Client: Which surface of the target does the binder cover?

Consultant: The target is a ribonucleoside-diphosphate reductase from a marine sediment metagenome, possibly a single domain of it. The binder, an antibody Fv, covers a patch of strands, a neighbouring loop and a helix near the C-terminus, all rich in charged side chains. Structures and effects alike come from computation, not experiment.

Client: The target sequence is MASKTVRPKVTTGSTIRKVTGCGKLYVTVNRDNNGRNPIEVLARLGKAGGCTHCQNEALTRAITMGLKYGAPAQEFVDELIGLQCPSPSMWPEAERTLSCPDAIAQALKECMNEDNKV

The starting antibody is VH: EVQLQESGPGLVKPSETLSLTCTVSGDSISLYDNNWIRQPPGRALEWMGYINTLGGTAYSLSLRSRITISRDTSKNQYSLRLSSVTAADTAMYYCALRDRQMNAMVYWGQGTTVTVSS VL: DIVLTQSPSSLSASVGDRVTITCRASESLYDGIVNDLHWFQQKPGKAPKLLIYLNSNLFSGVPSRFSGSGSGTDFTLTISSLQPEDFATYYCQQTHGYPWTFGQGTKLEIK

A model of the two together, with the target as the first chain:
Amino acid sequence: MASKTVRPKVTTGSTIRKVTGCGKLYVTVNRDNNGRNPIEVLARLGKAGGCTHCQNEALTRAITMGLKYGAPAQEFVDELIGLQCPSPSMWPEAERTLSCPDAIAQALKECMNEDNKV
Amino acid sequence: EVQLQESGPGLVKPSETLSLTCTVSGDSISLYDNNWIRQPPGRALEWMGYINTLGGTAYSLSLRSRITISRDTSKNQYSLRLSSVTAADTAMYYCALRDRQMNAMVYWGQGTTVTVSS
Amino acid sequence: DIVLTQSPSSLSASVGDRVTITCRASESLYDGIVNDLHWFQQKPGKAPKLLIYLNSNLFSGVPSRFSGSGSGTDFTLTISSLQPEDFATYYCQQTHGYPWTFGQGTKLEIK
Repeated sequence: MASKTVRPKVTTGSTIRKVTGCGKLYVTVNRDNNGRNPIEVLARLGKAGGCTHCQNEALTRAITMGLKYGAPAQEFVDELIGLQCPSPSMWPEAERTLSCPDAIAQALKECMNEDNKV
Repeated sequence: EVQLQESGPGLVKPSETLSLTCTVSGDSISLYDNNWIRQPPGRALEWMGYINTLGGTAYSLSLRSRITISRDTSKNQYSLRLSSVTAADTAMYYCALRDRQMNAMVYWGQGTTVTVSS
Repeated sequence: DIVLTQSPSSLSASVGDRVTITCRASESLYDGIVNDLHWFQQKPGKAPKLLIYLNSNLFSGVPSRFSGSGSGTDFTLTISSLQPEDFATYYCQQTHGYPWTFGQGTKLEIK
């Protein structure tokens, strides 16, 4: 059985906003002690209530558990990117999200590329 | 410190293409949304569009058919092309960098005046 | 398009005065977490400078006499003790919805 990574008491992370068909989704990706590997994903939807909130929380808790057991973050991006729901946010195309899971995947991917930011 | 400088012709004939370049020093343009904003004489500032950190573009709908924003990250430059100009396109043109965490235009160029006249 | 209406369009005030400028949006700029409203100062012949981002956050290097308040559709920029260098035009901007738009400006003149 793979050992679980212990979450440090103080983490470094980024919050990325994504516009979705359900509202603005704030995705936080926190990193381990060396600041390199994502270990925690949180998502907060600006609109309160509903099953969408619960499902996003469940998804991000599952991703977080996988990350803490050593799953590569890119594997979650690959599984979730491009997932379609009935209410996508299509415009502008450069900011397109096809679903909340797609938006979470996009945010995770962006955070993995943030080593260019000072 | 981050500095931006607009350059390009100050006079453009009607029906021709307005072309400007923003040269950035002090940080990489790939870390920001790279915006163009204009201000016609005596009028409000108008957001024109941007190229984002991933190279995707978003344009104001009123300009979408005539505008192209592109970048050259190796030169740390990005550019504006606005085709089929008229006298209504006479304005002060600014380049500006948007920080995605602040969601605001944190660095601006000094601006360059473009006059559209026969 | 989201219309931002600033009040007043111009005003005169003396050094040391408390000045307030309002920005009213045609629809709410609150997304459930933040207000996507920013304040800029523009002096004649110069580029705008960011003062306040996301309604209430003071940008680095901006004097603490500047503050922002409000929520939803009604926002206020306050200068607690006006200084001679505060002569400028002030703009609000929203980045809540596309296209991003600016207010028409408020010209502040020092008596």

Consultant: Numbering is sequential along each chain. Antibody residues carry the label heavy or light, and all others belong to the target. Each round is compared with the baseline, the best design so far.

Client: What do light I33F, light V34A and light H96D do?

Consultant: They give a predicted loss, so the baseline stays. In CDR-L1, light F33 adds L45 to the contacts with Y26, R44 and G46, while light A34 no longer grazes R17. Light D96 turns a hydrogen bond to K24 into a salt bridge. Heavy R98 now lies near R17, and that repulsion may offset these additions.

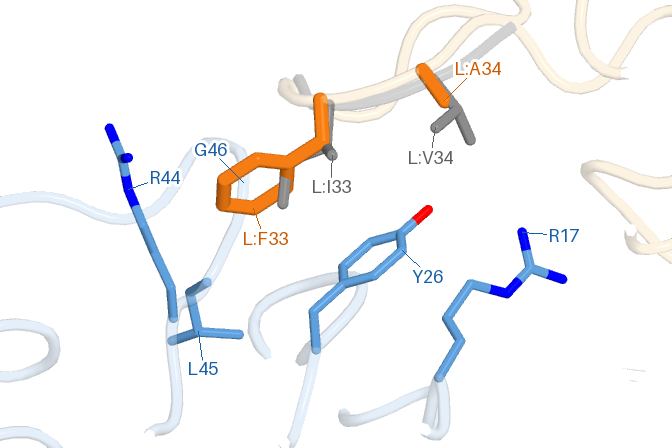
Light I33F and light V34A near R17, Y26 and R44, with old side chains gray, new ones orange and target residues blue. Dashes in these pictures mark polar contacts in a single prediction; the description keeps to bonds found in a majority of the models.

Client: How about heavy N52Q with heavy T57L, in CDR-H2?

Consultant: Predicted binding is stronger, and this becomes the baseline. Heavy Q52 trades a hydrogen bond to E95 for one to E110 and rests against A94. Heavy T57 only brushed A94, whereas heavy L57 pairs its backbone with those of E93 and A94. That pairing may outweigh the bonds that heavy Y50 and heavy R100 lose to E95, though neither substitution is isolated.

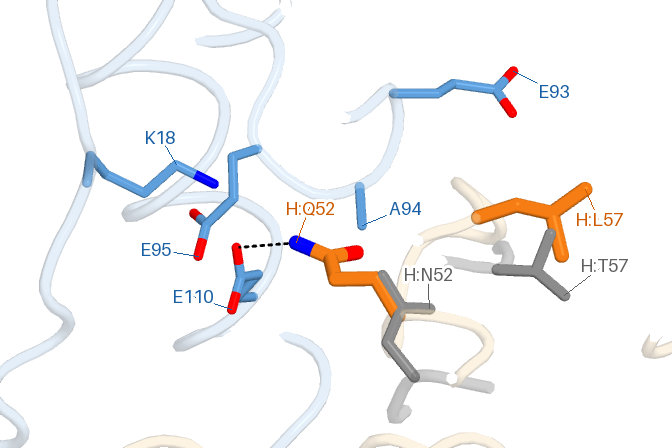
Heavy N52Q and heavy T57L with E93, A94, E95 and E110.

Client: And heavy Y32A with light D31V?

Consultant: That is a large predicted loss, with no reliable binding pose, so it is discarded. In the baseline, heavy Y32 lies against K117, and light D31 touches K24 and hydrogen-bonds to Y26. Alanine lacks the ring's reach, and valine's side chain cannot form that bond.

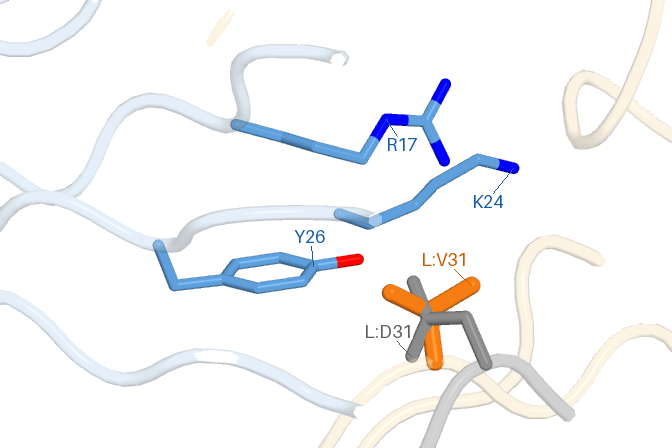
Light D31V laid onto the earlier pose, beside R17, K24 and Y26.

Client: What about heavy G26H and heavy L57F?

Consultant: The pair is predicted to weaken binding and is dropped. Heavy F57 keeps the backbone pairing but loses a further hydrogen bond to E93. Heavy H26 makes no lasting contact where glycine grazed V118, and nearby contacts with K117 and V118 disappear.

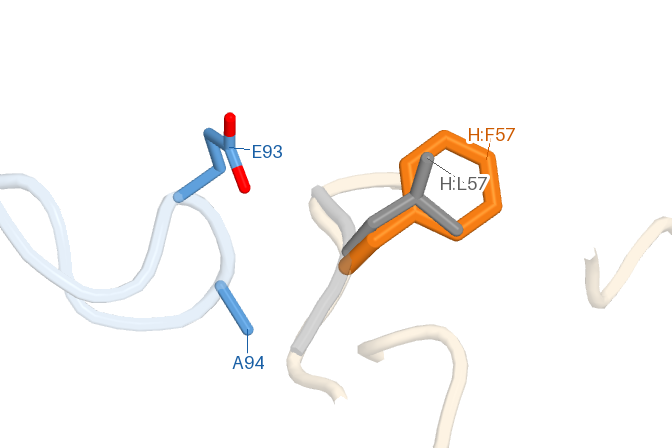
Heavy L57F beside E93 and A94.

Client: Suppose we make heavy D27T, light G32A and light Y98G?

Consultant: Predicted binding is much weaker, no trustworthy pose emerges, and the baseline stands. Glycine removes the light Y98 side chain, which covered P92 and hydrogen-bonded to E95. That is a plausible cause, but heavy D27 also touched V118 and light G32 skimmed G46.

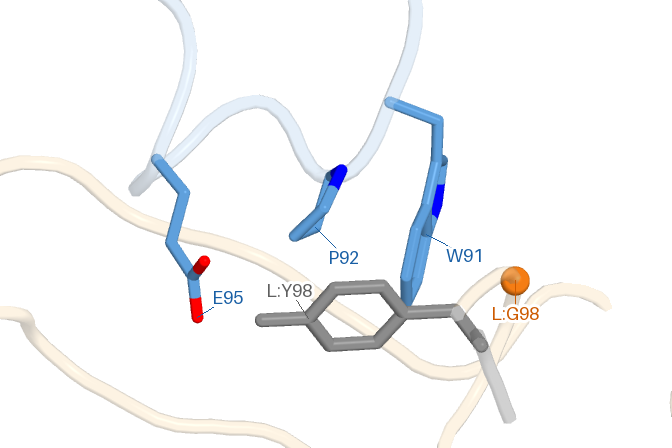
Light Y98G near W91, P92 and E95.

Client: What happens with heavy Q52F and heavy D99I?

Consultant: They are predicted to impair binding severely and are not kept. Heavy F52 touches A94 and E110 but cannot hydrogen-bond to the glutamate. In CDR-H3, heavy I99 gives up the salt bridge to K117 and finds no stable partner. New light-chain salt bridges to R17 and K24 apparently do not compensate.

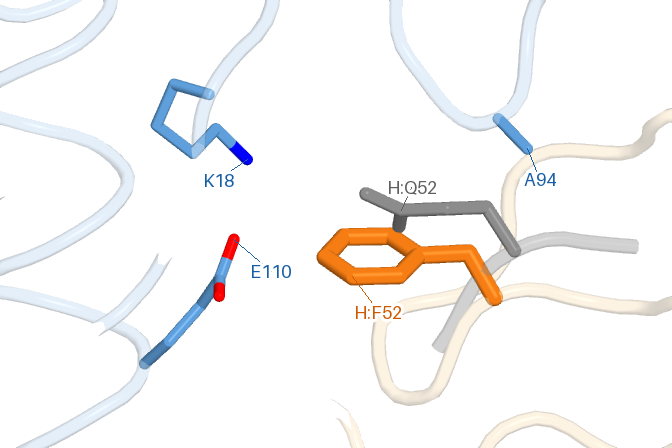
Heavy Q52F with K18, A94 and E110.

Client: How do heavy Y50W, heavy N103L and light Y98W fare?

Consultant: The result is a predicted loss, leaving the baseline unchanged. Heavy W50 adds contact with E95, and heavy L103 settles against R17. However, light W98 keeps P92 but loses E95, and the heavy L57 backbone pairing with E93 breaks. The larger rings may fit this loop less well.

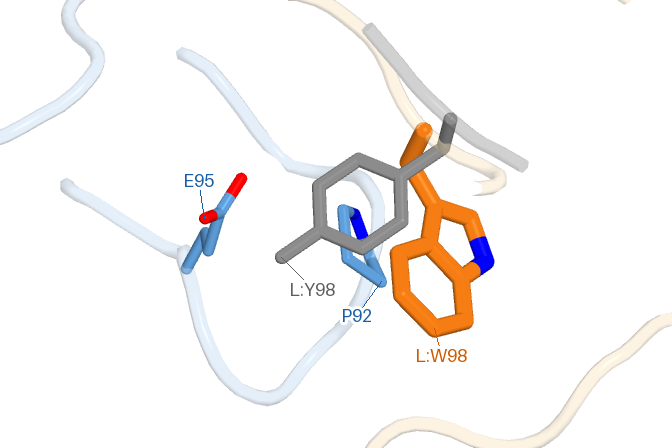
Light Y98W beside P92 and E95.

Client: And heavy A58L with light D31M?

Consultant: Predicted binding is far weaker, without a dependable pose, so both go. Heavy A58 sat against P92, where leucine needs more room. Methionine removes the light D31 carboxylate that bonded to Y26 beside the positive K24. Either change could be responsible.

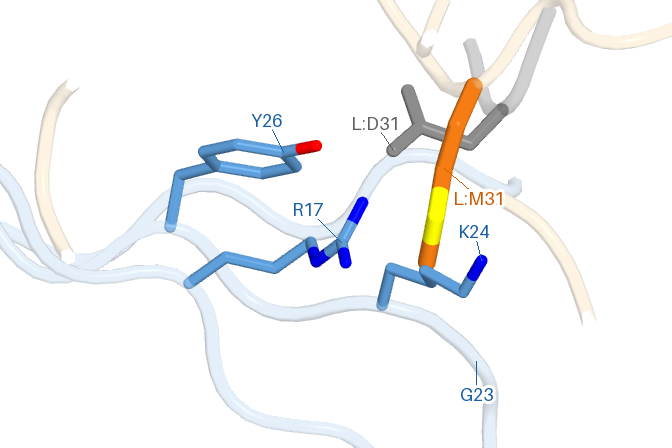
Light D31M laid onto the earlier pose, near R17, K24 and Y26.

Client: What of heavy Q52D and light T95N?

Consultant: These are predicted to impair binding and are set aside. Light N95 preserves the backbone hydrogen bond to R17. Heavy D52 still touches A94 but loses the bond to E110, and its negative charge probably suits that acidic neighbourhood poorly.

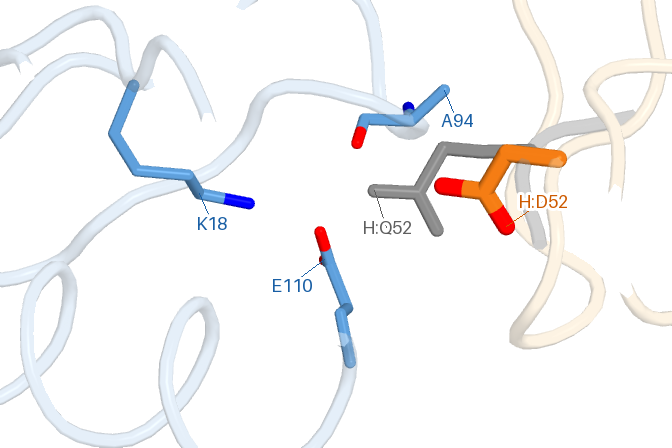
Heavy Q52D with K18, A94 and E110.

Client: Take heavy L57H, heavy A58L and heavy D99G together.

Consultant: They bring a large predicted loss, and the baseline holds. Heavy H57 merely grazes A94, its backbone pairing gone, and heavy G99 cannot form the salt bridge to K117. Heavy L58 still meets P92, so the lost polar bonds are the likelier explanation.

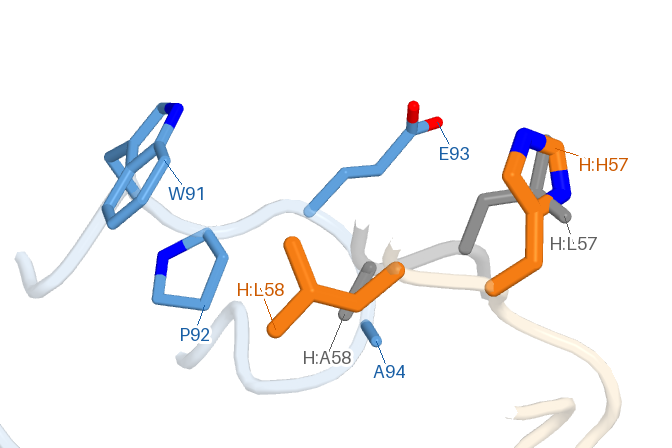
Heavy L57H and heavy A58L along W91, P92, E93 and A94.

Client: What about heavy Q52S with heavy N103L?

Consultant: This is a predicted gain, and both enter the baseline. Heavy S52 keeps A94, while neighbouring heavy T53 takes over the bond to E110, perhaps helped by the extra room. Heavy L103 lies against R17, which asparagine hardly reached, and leucine can suit arginine's hydrocarbon stem. Heavy R100 also bonds to the R17 backbone, and light D31 forms a salt bridge with its side chain, although contacts with K117 and V118 are lost. Heavy N103L also appeared in a losing round, so its partners matter.

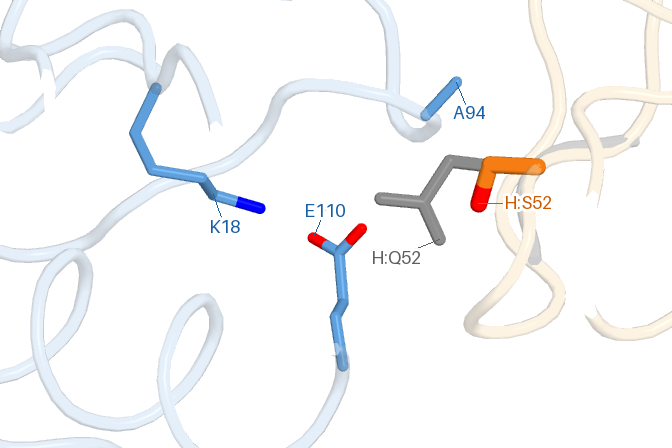
Heavy Q52S with K18, A94 and E110.

Client: And heavy R100I with heavy Q101T?

Consultant: Predicted binding is essentially unchanged, so the baseline stays. Heavy I100 touches I16 and E110. It forfeits arginine's salt bridge to E110 and bond to R17, but avoids a like charge near K18. Heavy T101 loses the hydrogen bond to the T15 backbone. These effects may cancel.

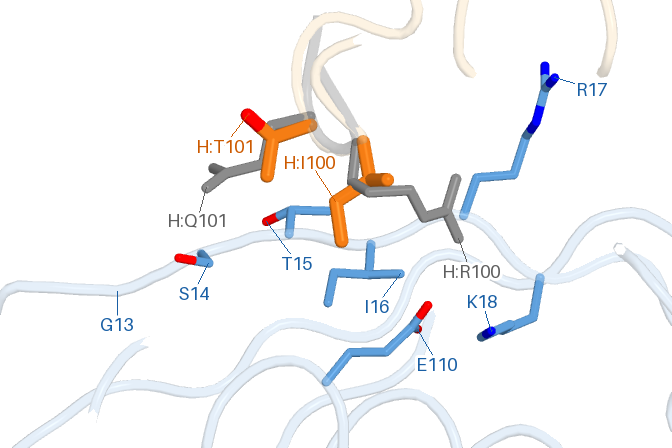
Heavy R100I and heavy Q101T near S14, T15, I16, R17, K18 and E110.

Client: How about heavy T53Y, heavy Q101N and light Y98H?

Consultant: The set is predicted to weaken binding greatly and is dropped. Heavy Y53 and light H98 retain their bonds to E110 and E95, respectively. Heavy N101, shorter than glutamine, loses its hold on S14 and T15, and heavy R100 loses I16 and R17. A loosened grip on this strand may explain the result.

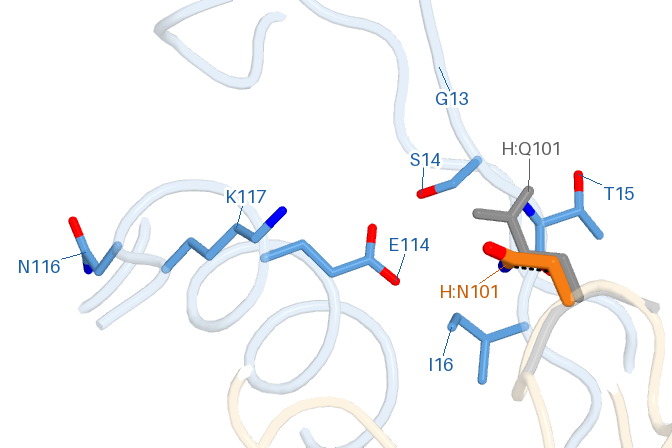
Heavy Q101N near S14, T15, I16 and E114.

Client: What follows from heavy L31R and heavy L103F?

Consultant: A large predicted loss, so neither is kept. Heavy R31 only brushes E114, forming no salt bridge. Heavy F103 reaches Y26 as well as R17, yet CDR-H2 loses contacts with A94, K109 and E110. The bulkier residues may shift the antibody, but the local contacts do not explain the size of the loss.

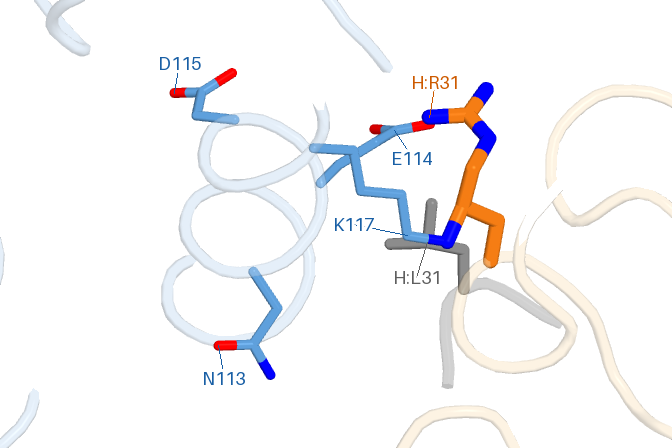
Heavy L31R near N113, E114 and K117.

Client: And heavy G56S with heavy R100N?

Consultant: Predicted binding is weaker, and the baseline remains. Heavy S56 gains contact with E93 and A94, but heavy S52 loses A94 and heavy T53 loses E110. Heavy N100 hydrogen-bonds to E110 while abandoning I16 and R17. Arginine and isoleucine both reach I16, suggesting that this position benefits from hydrocarbon bulk.

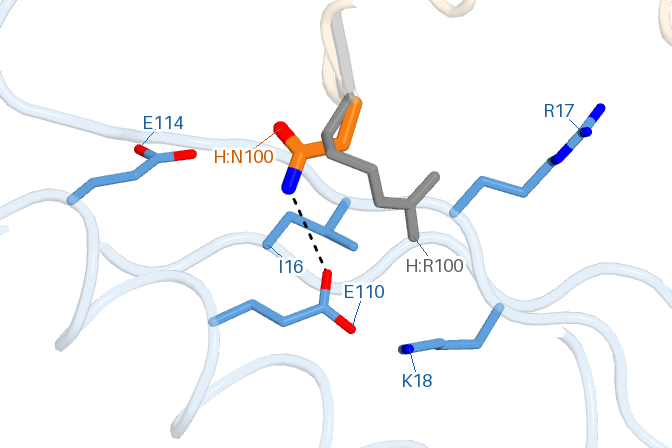
Heavy R100N with I16, R17, K18 and E110.

Client: What do heavy G26A, heavy R100I and light T95W do?

Consultant: They are predicted to improve binding and form the new baseline. Heavy I100 nestles against I16, E110 and E114 without placing a positive charge near K18. Heavy A26 only grazes V118, but nearby heavy D27, heavy L31 and heavy Y32 engage V118, N116 and K117, respectively. Light W95 keeps the backbone bond to R17, while light Y98 lets go of E95. Heavy R100I made no net difference alongside heavy Q101T, so it cannot take sole credit.

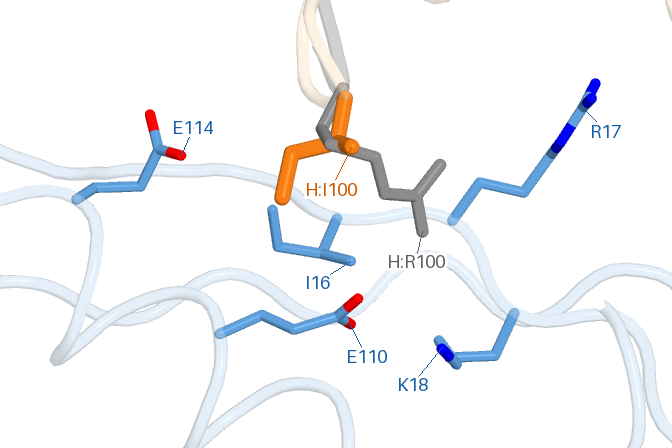
Heavy R100I with I16, K18, E110 and E114.

Client: What about heavy Y50F and light D31G?

Consultant: Predicted binding is much weaker, and both are rejected. Heavy F50 keeps A94 but lacks the hydroxyl that bonded to E95. Light G31 loses the bond to Y26 and hardly reaches K24. The heavy Q101 bond to T15 also disappears, suggesting wider disruption.

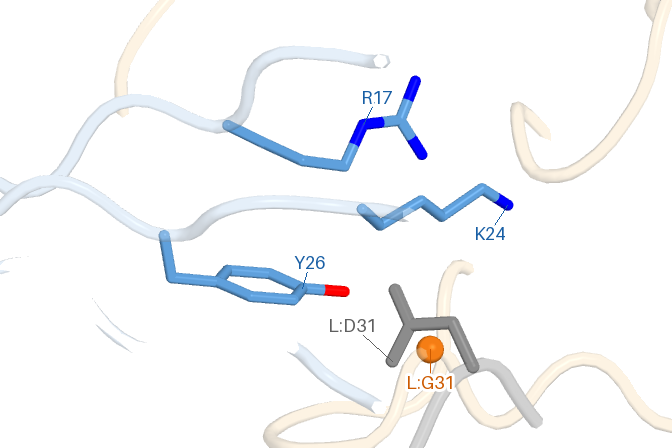
Light D31G near R17, K24 and Y26.

Client: Which design is best overall?

Consultant: The one carrying heavy G26A, heavy N52S, heavy T57L, heavy R100I, heavy N103L and light T95W. Its predicted binding is far stronger than the starting design's, and its modelled interface is confident.

Its sequence is VH: EVQLQESGPGLVKPSETLSLTCTVSADSISLYDNNWIRQPPGRALEWMGYISTLGGLAYSLSLRSRITISRDTSKNQYSLRLSSVTAADTAMYYCALRDIQMLAMVYWGQGTTVTVSS VL: DIVLTQSPSSLSASVGDRVTITCRASESLYDGIVNDLHWFQQKPGKAPKLLIYLNSNLFSGVPSRFSGSGSGTDFTLTISSLQPEDFATYYCQQWHGYPWTFGQGTKLEIK

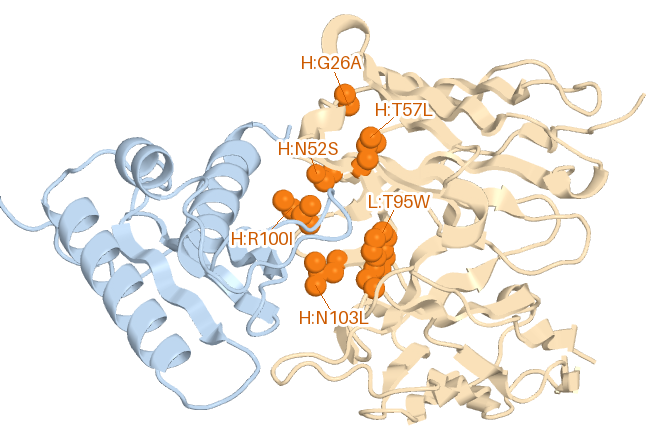
The final complex, with the target pale blue, the binder pale orange and side chains that differ from the start as orange spheres.

Client: So what does this target want from a binder?

Consultant: The predictions favor nonpolar contacts framed by well-placed hydrogen bonds. On the strands, that means aliphatic residues at heavy 100 and heavy 103 against I16 and R17, a glutamine at heavy 101 reaching the T15 backbone, and an aspartate at light 31 beside K24 and Y26. Along the loop from P92 to E95, they favor heavy L57 with its backbone pairing, a small neutral residue at heavy 52, alanine at heavy 58, and tyrosines at heavy 50 and light 98. Around the helix and tail, heavy T53 supplies a hydroxyl to E110, while heavy Y32 and heavy D99 meet K117.

They disfavor replacing light D31 with a nonpolar residue or glycine, shortening heavy Q101, putting an acid at heavy 52, and placing rings at heavy 52, heavy 57 or heavy 103. Every round combines substitutions, so these preferences remain inferences.